Researcher: The target is the ArnR1-like winged helix-turn-helix domain-containing protein from Candidatus Lokiarchaeota archaeon.

Target sequence: MEVYTPGFNKIKELIMNEILKFIGQRLEASSRRINEFVLELKNEKIKEDRAFELIDFTYSSPYSSQVDDLLFDMVRRCIVKETRNGYKLTSHGLELVSSL

Starting nanobody, numbered sequentially along the chain: QVQLVESGGGLVQPGGSLRLSCAASGFTFSRAVLSWVRQAPGEGFEWVSSISSDGDAYDGDSAKGRFTTSRDDAKNTLYLQMSNLQPEDTGVYYCATLIIRSLVDVEESWGQGTQVTVSS

Computed backbone of the complex, before any changes:
């Protein structure tokens, strides 16, 4: 069971929406591509909200356990599904993206 | 009001099978995402599986190859068919529903759970 700070809870929503849109625009995205995308998002948004400091990445091959936790949550909600090469939107995920 | 009632748990020998049921009411079952979640003694919750409104099931690592999740929208009932059960599968199994209106507007409801015990 992970303990979330109030600051992380505020950015969780933004990050999940951006991941959903990112995968939707490509129909499928690898874990590496998603992590790279969220790292870029963090670098941009941290200037506006220091809560983004709570998302940690490795240096050489960007990986964040917080991103993995969000993807896992999206999987169990039937919004995305895991494939051999990464993640795809389900029909439910496509429906959510079209309403954004 | 949302109600979820699990049943079908019990004592079974290793290698055995059980079928769990979850009777649901108080929401539009056919449009809901439904999930099975379990908790072993002294441990946290483990996601077992989810099934979409379209009937597509998504399995956690513990369920792959051994458990089958299905739904019967005419009976408002979610099922979990478990096979080749092992002592590590012992725990309380919960039925949960997620009503997802947006990524931030999610309503989650849980049943009371049914005990599964795998012991020789």
């Amino acid at each position: 069971m992970e303990v979330y700070t109030p600051g992380f809870n505020k950015i969780k929503e933004l990050i999940m929406n951006e991941i959903l849109k990112f995968i939707g625009q490509r129909l499928e995205a690898s874990s590496r591509r998603i992590n790279e995308f969220v790292l870029e998002l963090k670098n941009e948004k941290i200037k506006e909200d220091r809560a983004f400091e709570l998302i940690d990445f490795t240096y050489s091959s960007p990986y964040s356990s917080q991103v993995d936790d969000l993807l896992f949550d999206m999987v169990r909600r039937c919004i995305v599904k895991e494939t051999r090469n990464g993640y795809k939107l389900t029909s439910h995920g496509l429906e959510l993206v079209s309403s954004l | 009001q949302v109600q979820l009632v699990e049943s079908g748990g019990g004592l079974v020998q290793p290698g055995g099978s059980l079928r769990l049921s979850c009777a649901a009411s108080g929401f539009t079952f056919s449009r809901a995402v439904l999930s099975w979640v379990r908790q072993a003694p002294g441990e946290g919750f483990e996601w077992v599986s989810s099934i979409s409104s379209d009937g597509d099931a998504y399995d956690g690592d513990s369920a792959k190859g051994r458990f089958t999740t299905s739904r019967d929208d005419a009976k408002n009932t979610l099922y979990l068919q478990m096979s080749n059960l092992q002592p590590e599968d012992t725990g309380v199994y919960y039925c949960a529903t997620l009503i997802i209106r947006s990524l931030v507007d999610v309503e989650e409801s849980w049943g009371q759970g049914t005990q599964v015990t795998v012991s020789s």

Modeller: The structures and binding changes here are all computational predictions, not experimental observations.

Researcher: The first step is p.Ser50Tyr/p.Val104Asn. What do those binder residues touch, and what happens?

Modeller: Ser50 in CDR2 hydrogen-bonds to the backbone of target Arg76, and Val104 in CDR3 rests against target Glu13. The variant ranks lower than the start, which remains the baseline. It has no reliable predicted pose, so contacts cannot explain this, though tyrosine may be too bulky so near the target's backbone.

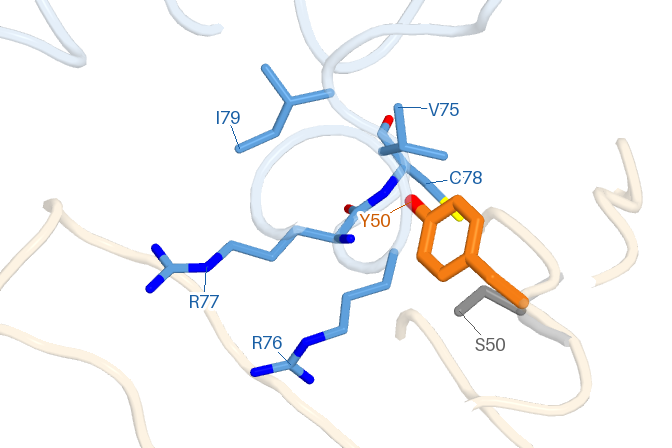
The p.Ser50Tyr change overlaid on the starting pose, with the old side chain gray, the new one orange, and target residues including Arg76 and Cys78 blue. Throughout, dashed lines are the polar contacts of just the one model drawn; the text counts only contacts that most of the models share.

Researcher: What about p.Ser50Trp/p.Leu103Met?

Modeller: Besides Ser50, this replaces CDR3's Leu103, which lies against target Met16, Asn17 and Leu20 and hydrogen-bonds through its backbone to target Arg77. Predicted affinity falls. The binder's placement is again uncertain. Crowding at position 50 would fit both steps, but neither isolates it.

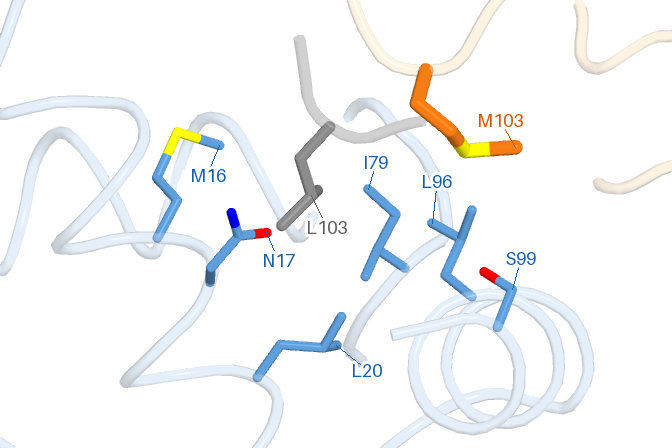
The p.Leu103Met change overlaid on the starting pose, near target Met16, Asn17 and Leu20.

Researcher: And p.Ile100Glu on its own?

Modeller: Ile100 in CDR3 contacts target Arg77 and Leu96. Predicted affinity rises sharply, making this the baseline. Glu100 forms a salt bridge with target Arg77 and a hydrogen bond to His92 while still touching Leu96. Its carboxylate probably supplies polar pairing that isoleucine cannot. Binder Leu103 also gains target Leu96 and Leu100, and binder Val104 reaches target Lys12.

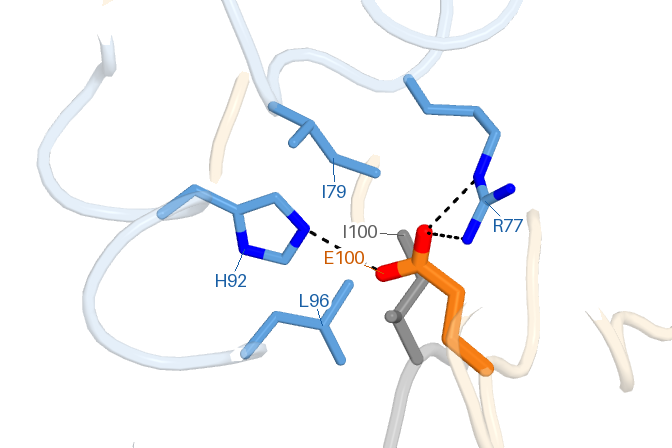
The p.Ile100Glu change among target Arg77, Ile79, His92 and Leu96.

Researcher: How does p.Ala57Thr/p.Val104Phe compare with that baseline?

Modeller: Ala57 in CDR2 has no stable contact, while Val104 touches target Lys12 and Glu13. The pair is disfavored by the calculation. Thr57 stays unengaged, and Phe104 meets target Glu13, Met16 and Asn17. Binder Leu103 loses target Asn17 and Leu100, and binder Glu100 loses target Leu96, suggesting that the ring displaces its loop neighbors.

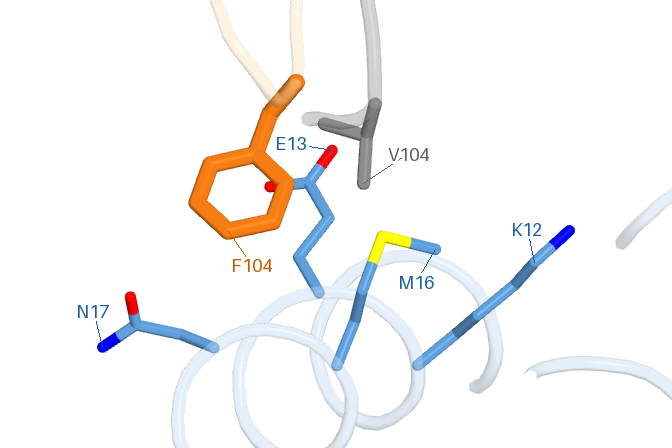
The p.Val104Phe change beside target Lys12, Glu13, Met16 and Asn17.

Researcher: What does p.Asp54Ile/p.Val106Glu do?

Modeller: Asp54 in CDR2 hydrogen-bonds to target Ser91, and Val106 in CDR3 grazes target Arg77. This design ranks far lower. Ile54 only brushes Ser91, and Glu106 forms no salt bridge with Arg77. Binder Val33 loses target His92, and binder Glu100 and Leu103 lose target Leu96. Giving up a hydrogen bond with nothing in return may contribute.

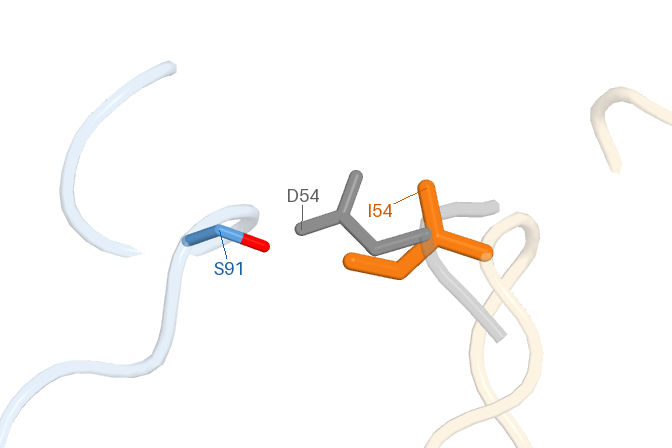
The p.Asp54Ile change next to target Ser91.

Researcher: And p.Asp54Glu/p.Glu108Lys?

Modeller: Asp54 has that bond to target Ser91, and Glu108 in CDR3 forms a salt bridge with target Arg76. Predicted affinity falls steeply. Glu54 keeps the hydrogen bond, but Lys108 finds no lasting partner, and binder Glu100 slips off target Leu96. The charge reversal is the likelier cause, since lysine cannot form a salt bridge with arginine, but it is not isolated.

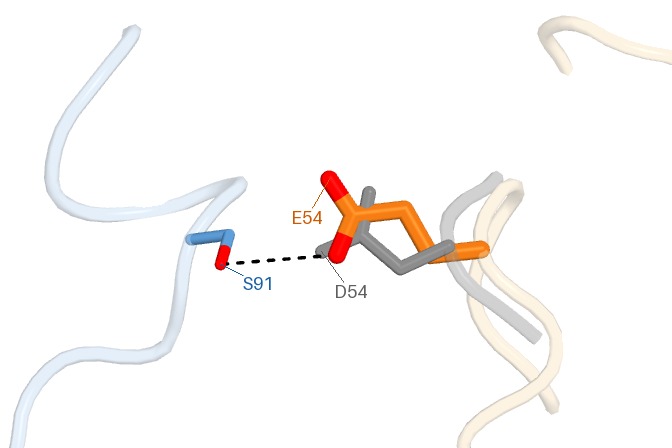
The p.Asp54Glu change next to target Ser91.

Researcher: How does p.Tyr58Leu/p.Leu103Gly fare?

Modeller: Tyr58 in CDR2 lies against target Cys78, Lys81 and Thr90, while Leu103 nestles among target Met16, Asn17, Leu20, Leu96 and Leu100. The calculation strongly disfavors the variant and gives no dependable pose. Glycine would leave that largely hydrophobic patch unfilled and loosen the loop, though losing the tyrosine ring could also matter.

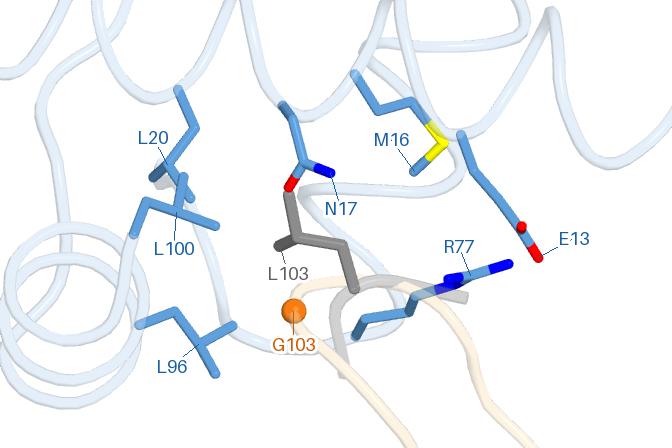
The p.Leu103Gly change with target Met16, Asn17, Leu20, Leu96 and Leu100.

Researcher: What happens with p.Glu100Leu?

Modeller: Binder Glu100 pairs with target Arg77, bonds to His92 and touches Leu96. With leucine there, predicted affinity falls a long way. The new side chain contacts target Ile79 instead. Binder Ser53 picks up hydrogen bonds to target His92, while binder Val104 loses target Lys12. This single change suggests that hydrophobic packing cannot replace the glutamate's polar interactions.

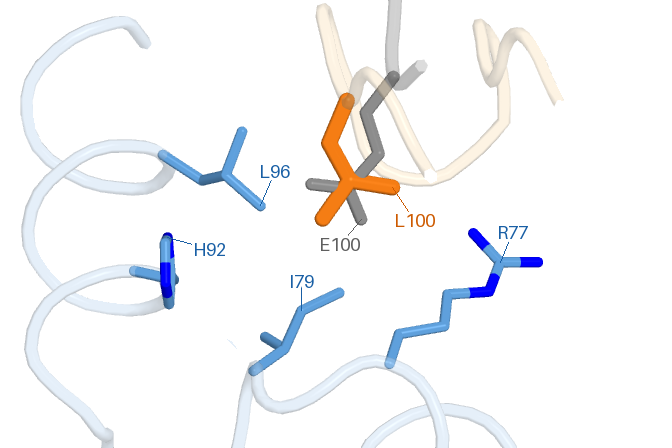
The p.Glu100Leu change among target Arg77, Ile79, His92 and Leu96.

Researcher: What about p.Ser50Arg/p.Tyr58Ser?

Modeller: Ser50 bonds to the backbone of target Arg76, and Tyr58 covers target Cys78, Lys81 and Thr90. The result ranks much lower. Arg50 keeps the backbone bond and presses against target Arg76 and Cys78, but puts its positive charge close to Arg76's. Ser58 makes no steady contact, and the binder's framework Trp47 loses target Phe72, Val75 and Arg76. Repulsion, crowding and lost aromatic packing are all plausible causes.

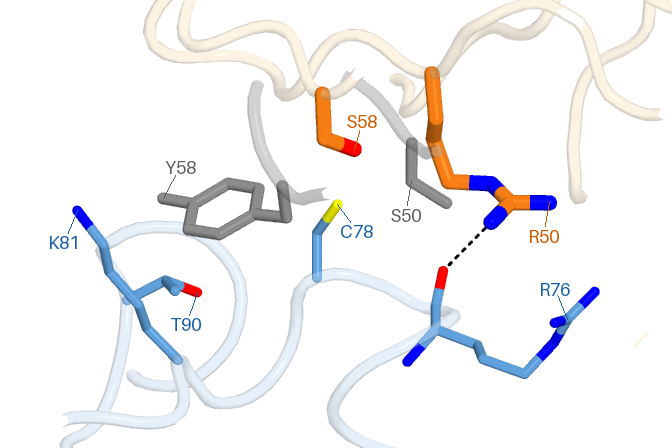
The p.Ser50Arg/p.Tyr58Ser changes with target Arg76, Cys78, Lys81 and Thr90.

Researcher: And p.Ser52Thr/p.Tyr58Val?

Modeller: Both CDR2 residues touch target Cys78, with Tyr58 extending to Lys81 and Thr90. Predicted affinity falls. Thr52 retains Cys78, and Val58 retains Cys78 and Lys81 but misses Thr90. CDR3 also loses packing against target Leu96 and Leu100. Valine may be too short to stand in for tyrosine, although threonine's extra methyl could share the blame.

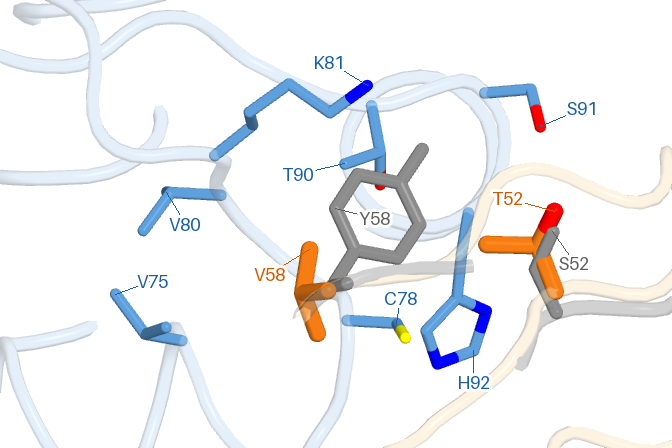
The p.Ser52Thr/p.Tyr58Val changes near target Cys78, Lys81 and Thr90.

Researcher: Where does p.Leu103Phe/p.Glu108Asp land?

Modeller: Leu103 fills the patch around target Met16 and Leu20, and Glu108 pairs with target Arg76. This step is heavily disfavored by the calculation. Asp108 preserves the salt bridge, but Phe103 keeps only target Met16 and the backbone bond to Arg77. The hydrogen bonds from binder Asp54 to target Ser91 and binder Glu100 to target His92 disappear. A poorly fitting ring or a shorter acid may shift the whole binder.

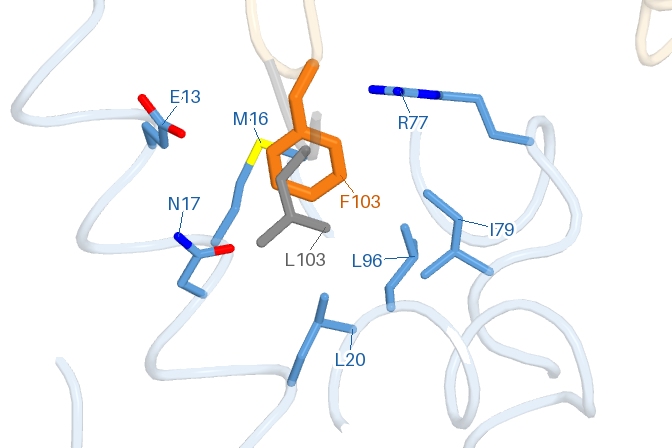
The p.Leu103Phe change near target Met16, Asn17, Leu20 and Arg77.

Researcher: What comes of p.Glu100Ile/p.Glu107Asp?

Modeller: Glu100 engages target Arg77, His92 and Leu96, whereas Glu107, also in CDR3, has no stable partner. The variant ranks far lower. Ile100 holds only Leu96, Asp107 remains unengaged, and binder Val104 loses target Lys12. Given the single changes at position 100, losing that carboxylate is the probable reason.

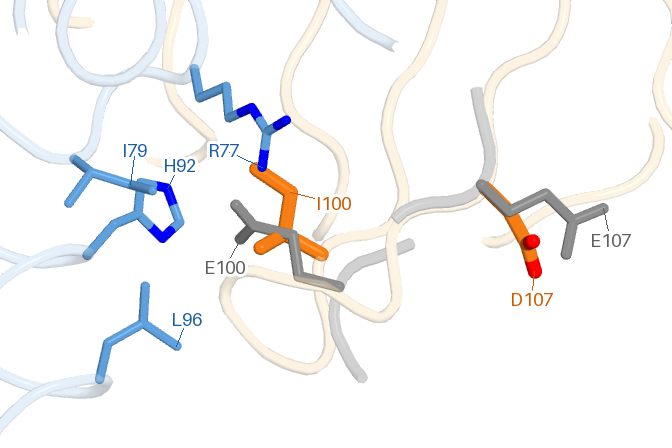
The p.Glu100Ile/p.Glu107Asp changes with target Arg77, His92 and Leu96.

Researcher: And p.Ser50Arg/p.Glu108Leu?

Modeller: Both old residues engage target Arg76, Ser50 at its backbone and Glu108 at its charged tip. Predicted affinity falls sharply. No trustworthy pose emerges to explain it, but adding a positive charge while removing a negative one would be expected to suit that arginine poorly.

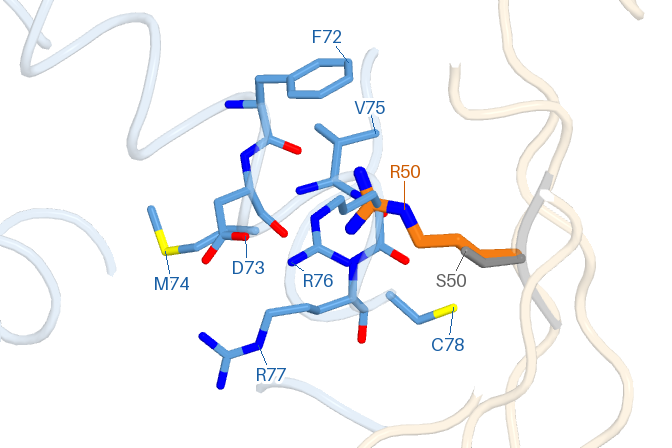
The p.Ser50Arg change overlaid on the baseline pose, near target Val75, Arg76 and Cys78.

Researcher: How about p.Leu98Asn/p.Leu103His?

Modeller: Leu98 in CDR3 leans on target Arg77, and Leu103 occupies the patch around target Met16 and Leu20. The calculation strongly disfavors this pair. His103 keeps the leucine's contacts and even adds hydrogen bonds to target Asn17, but Asn98 scarcely reaches Arg77. Binder Asp54, Glu100 and Val104 lose target Ser91, Leu96 and Lys12, respectively. The new bonds may not repay the lost packing and the cost of burying polar groups.

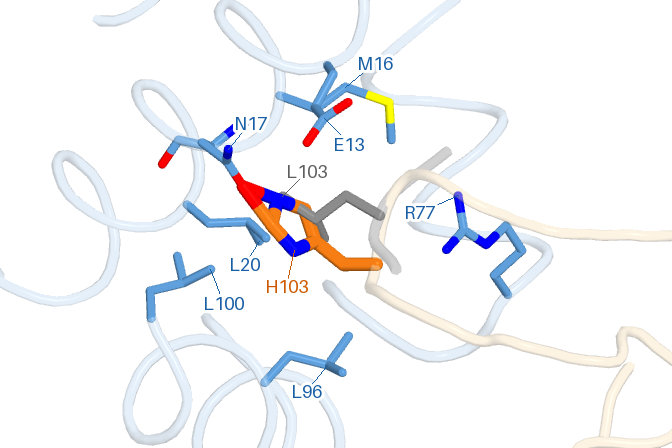
The p.Leu103His change among target Met16, Asn17, Leu20 and Arg77.

Researcher: What does p.Val104Phe/p.Val106Pro give?

Modeller: Val104 sits against target Lys12 and Glu13, and Val106 skims target Arg77. This one ranks much lower. Phe104 trades Lys12 for target Asn17, and Pro106 settles against Arg77, but binder Glu100 loses target His92 and Leu96. Either the bulky ring or proline's constrained backbone could be reshaping CDR3.

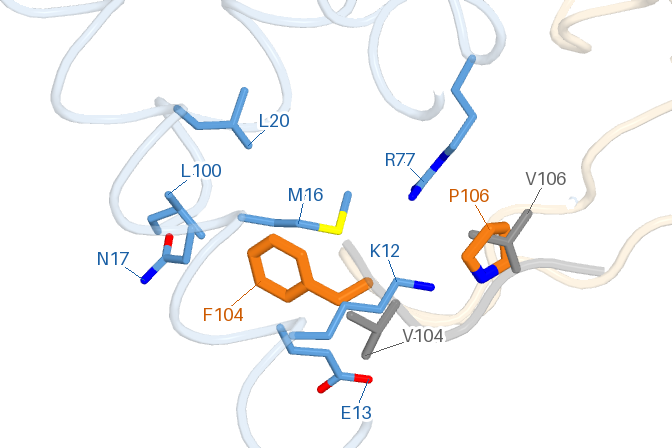
The p.Val104Phe/p.Val106Pro changes with target Lys12, Glu13, Asn17 and Arg77.

Researcher: And p.Ser35Asp alone?

Modeller: Ser35 in CDR1 makes only glancing contact with target Arg76. Predicted affinity falls steeply. Asp35 also just grazes Arg76, without a salt bridge, so the contacts do not explain the drop. One possibility is that the new charge is partly buried without a partner.

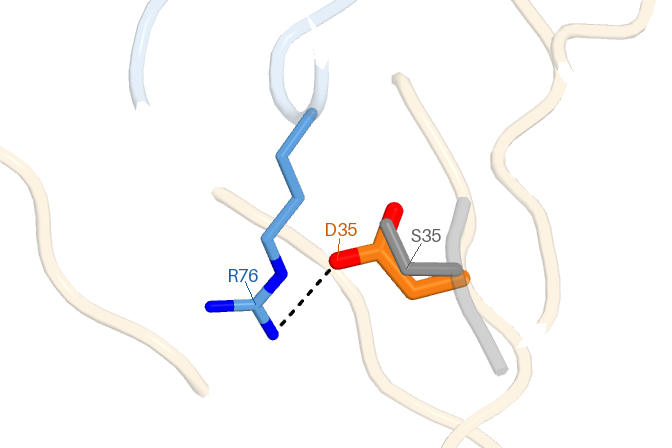
The p.Ser35Asp change near target Arg76.

Researcher: What about p.Ile51Leu/p.Ser52Ala?

Modeller: In CDR2, Ile51 lightly brushes target Cys78 and Ser52 rests against it. The variant ranks higher and becomes the baseline. Leu51 remains marginal, while Ala52 touches target His92 as well as Cys78. Binder Asp54 swaps its bond to target Ser91 for one to the backbone of His92, also packing against that residue, and binder Asp56 gains target Thr90. Binder Trp47 loses target Val75, and binder Tyr58 loses target Cys78. The smaller alanine may let the loop settle toward His92, but the two changes cannot be separated.

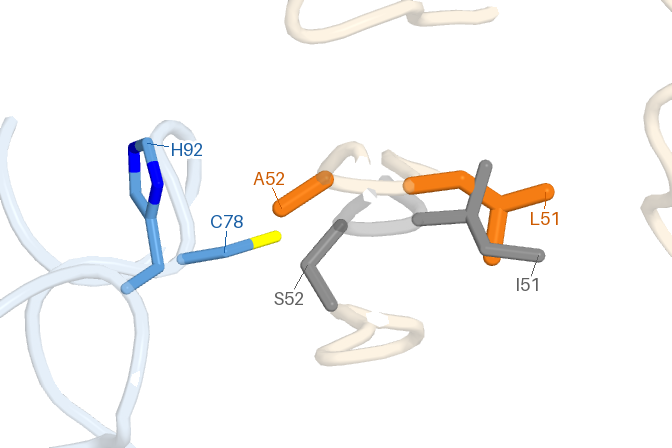
The p.Ile51Leu/p.Ser52Ala changes beside target Cys78 and His92.

Researcher: Which design is best overall?

Modeller: The one carrying p.Ile51Leu/p.Ser52Ala/p.Ile100Glu. It ranks far higher than the start, and its interface is predicted with confidence.

Final sequence: QVQLVESGGGLVQPGGSLRLSCAASGFTFSRAVLSWVRQAPGEGFEWVSSLASDGDAYDGDSAKGRFTTSRDDAKNTLYLQMSNLQPEDTGVYYCATLIERSLVDVEESWGQGTQVTVSS

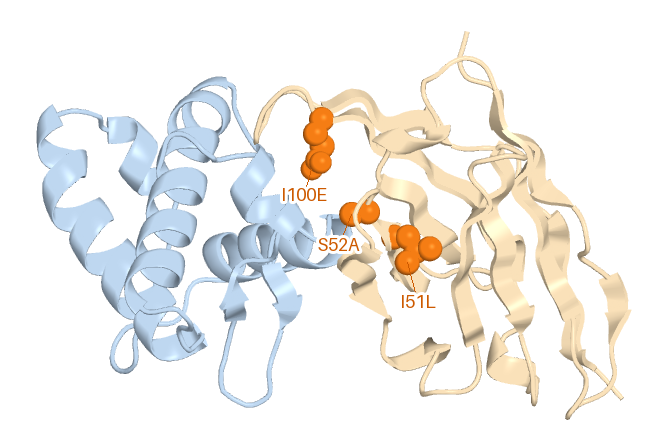
The whole final complex, with the target pale blue, the binder pale orange, and side chains that differ from the start as orange spheres.

Researcher: So what does this target want from a binder?

Modeller: The predictions favor well-placed acids facing the target's adjacent arginines: binder Glu100 for Arg77 and His92, and binder Glu108 for Arg76. Position 100 has the clearest evidence, since glutamate outranks both isoleucine and leucine in single changes. Around those charges, the calculation favors aliphatic packing, with binder Leu98 on target Arg77, binder Val104 on target Lys12 and Glu13, and binder Leu103 among target Met16, Asn17, Leu20, Leu96 and Val97.

In CDR2, the favored design has small residues close in, with Ser50 bonding to the backbone of target Arg76 and Ala52 against target Cys78 and His92. Binder Asp54 and Asp56 hydrogen-bond to the target backbone around Ser91 and His92. The binder's aromatic Trp47 and Tyr58 both meet target Arg76, with Tyr58 now also on target Phe72 and Val75.

The predictions disfavor an acid at binder position 35, so negative charge near an arginine is not enough. They also disfavor designs with bulky residues at binder positions 50 or 104, smaller ones at 58, replacements for Leu103, or no acid at 108, though those lessons come from paired changes and are less certain.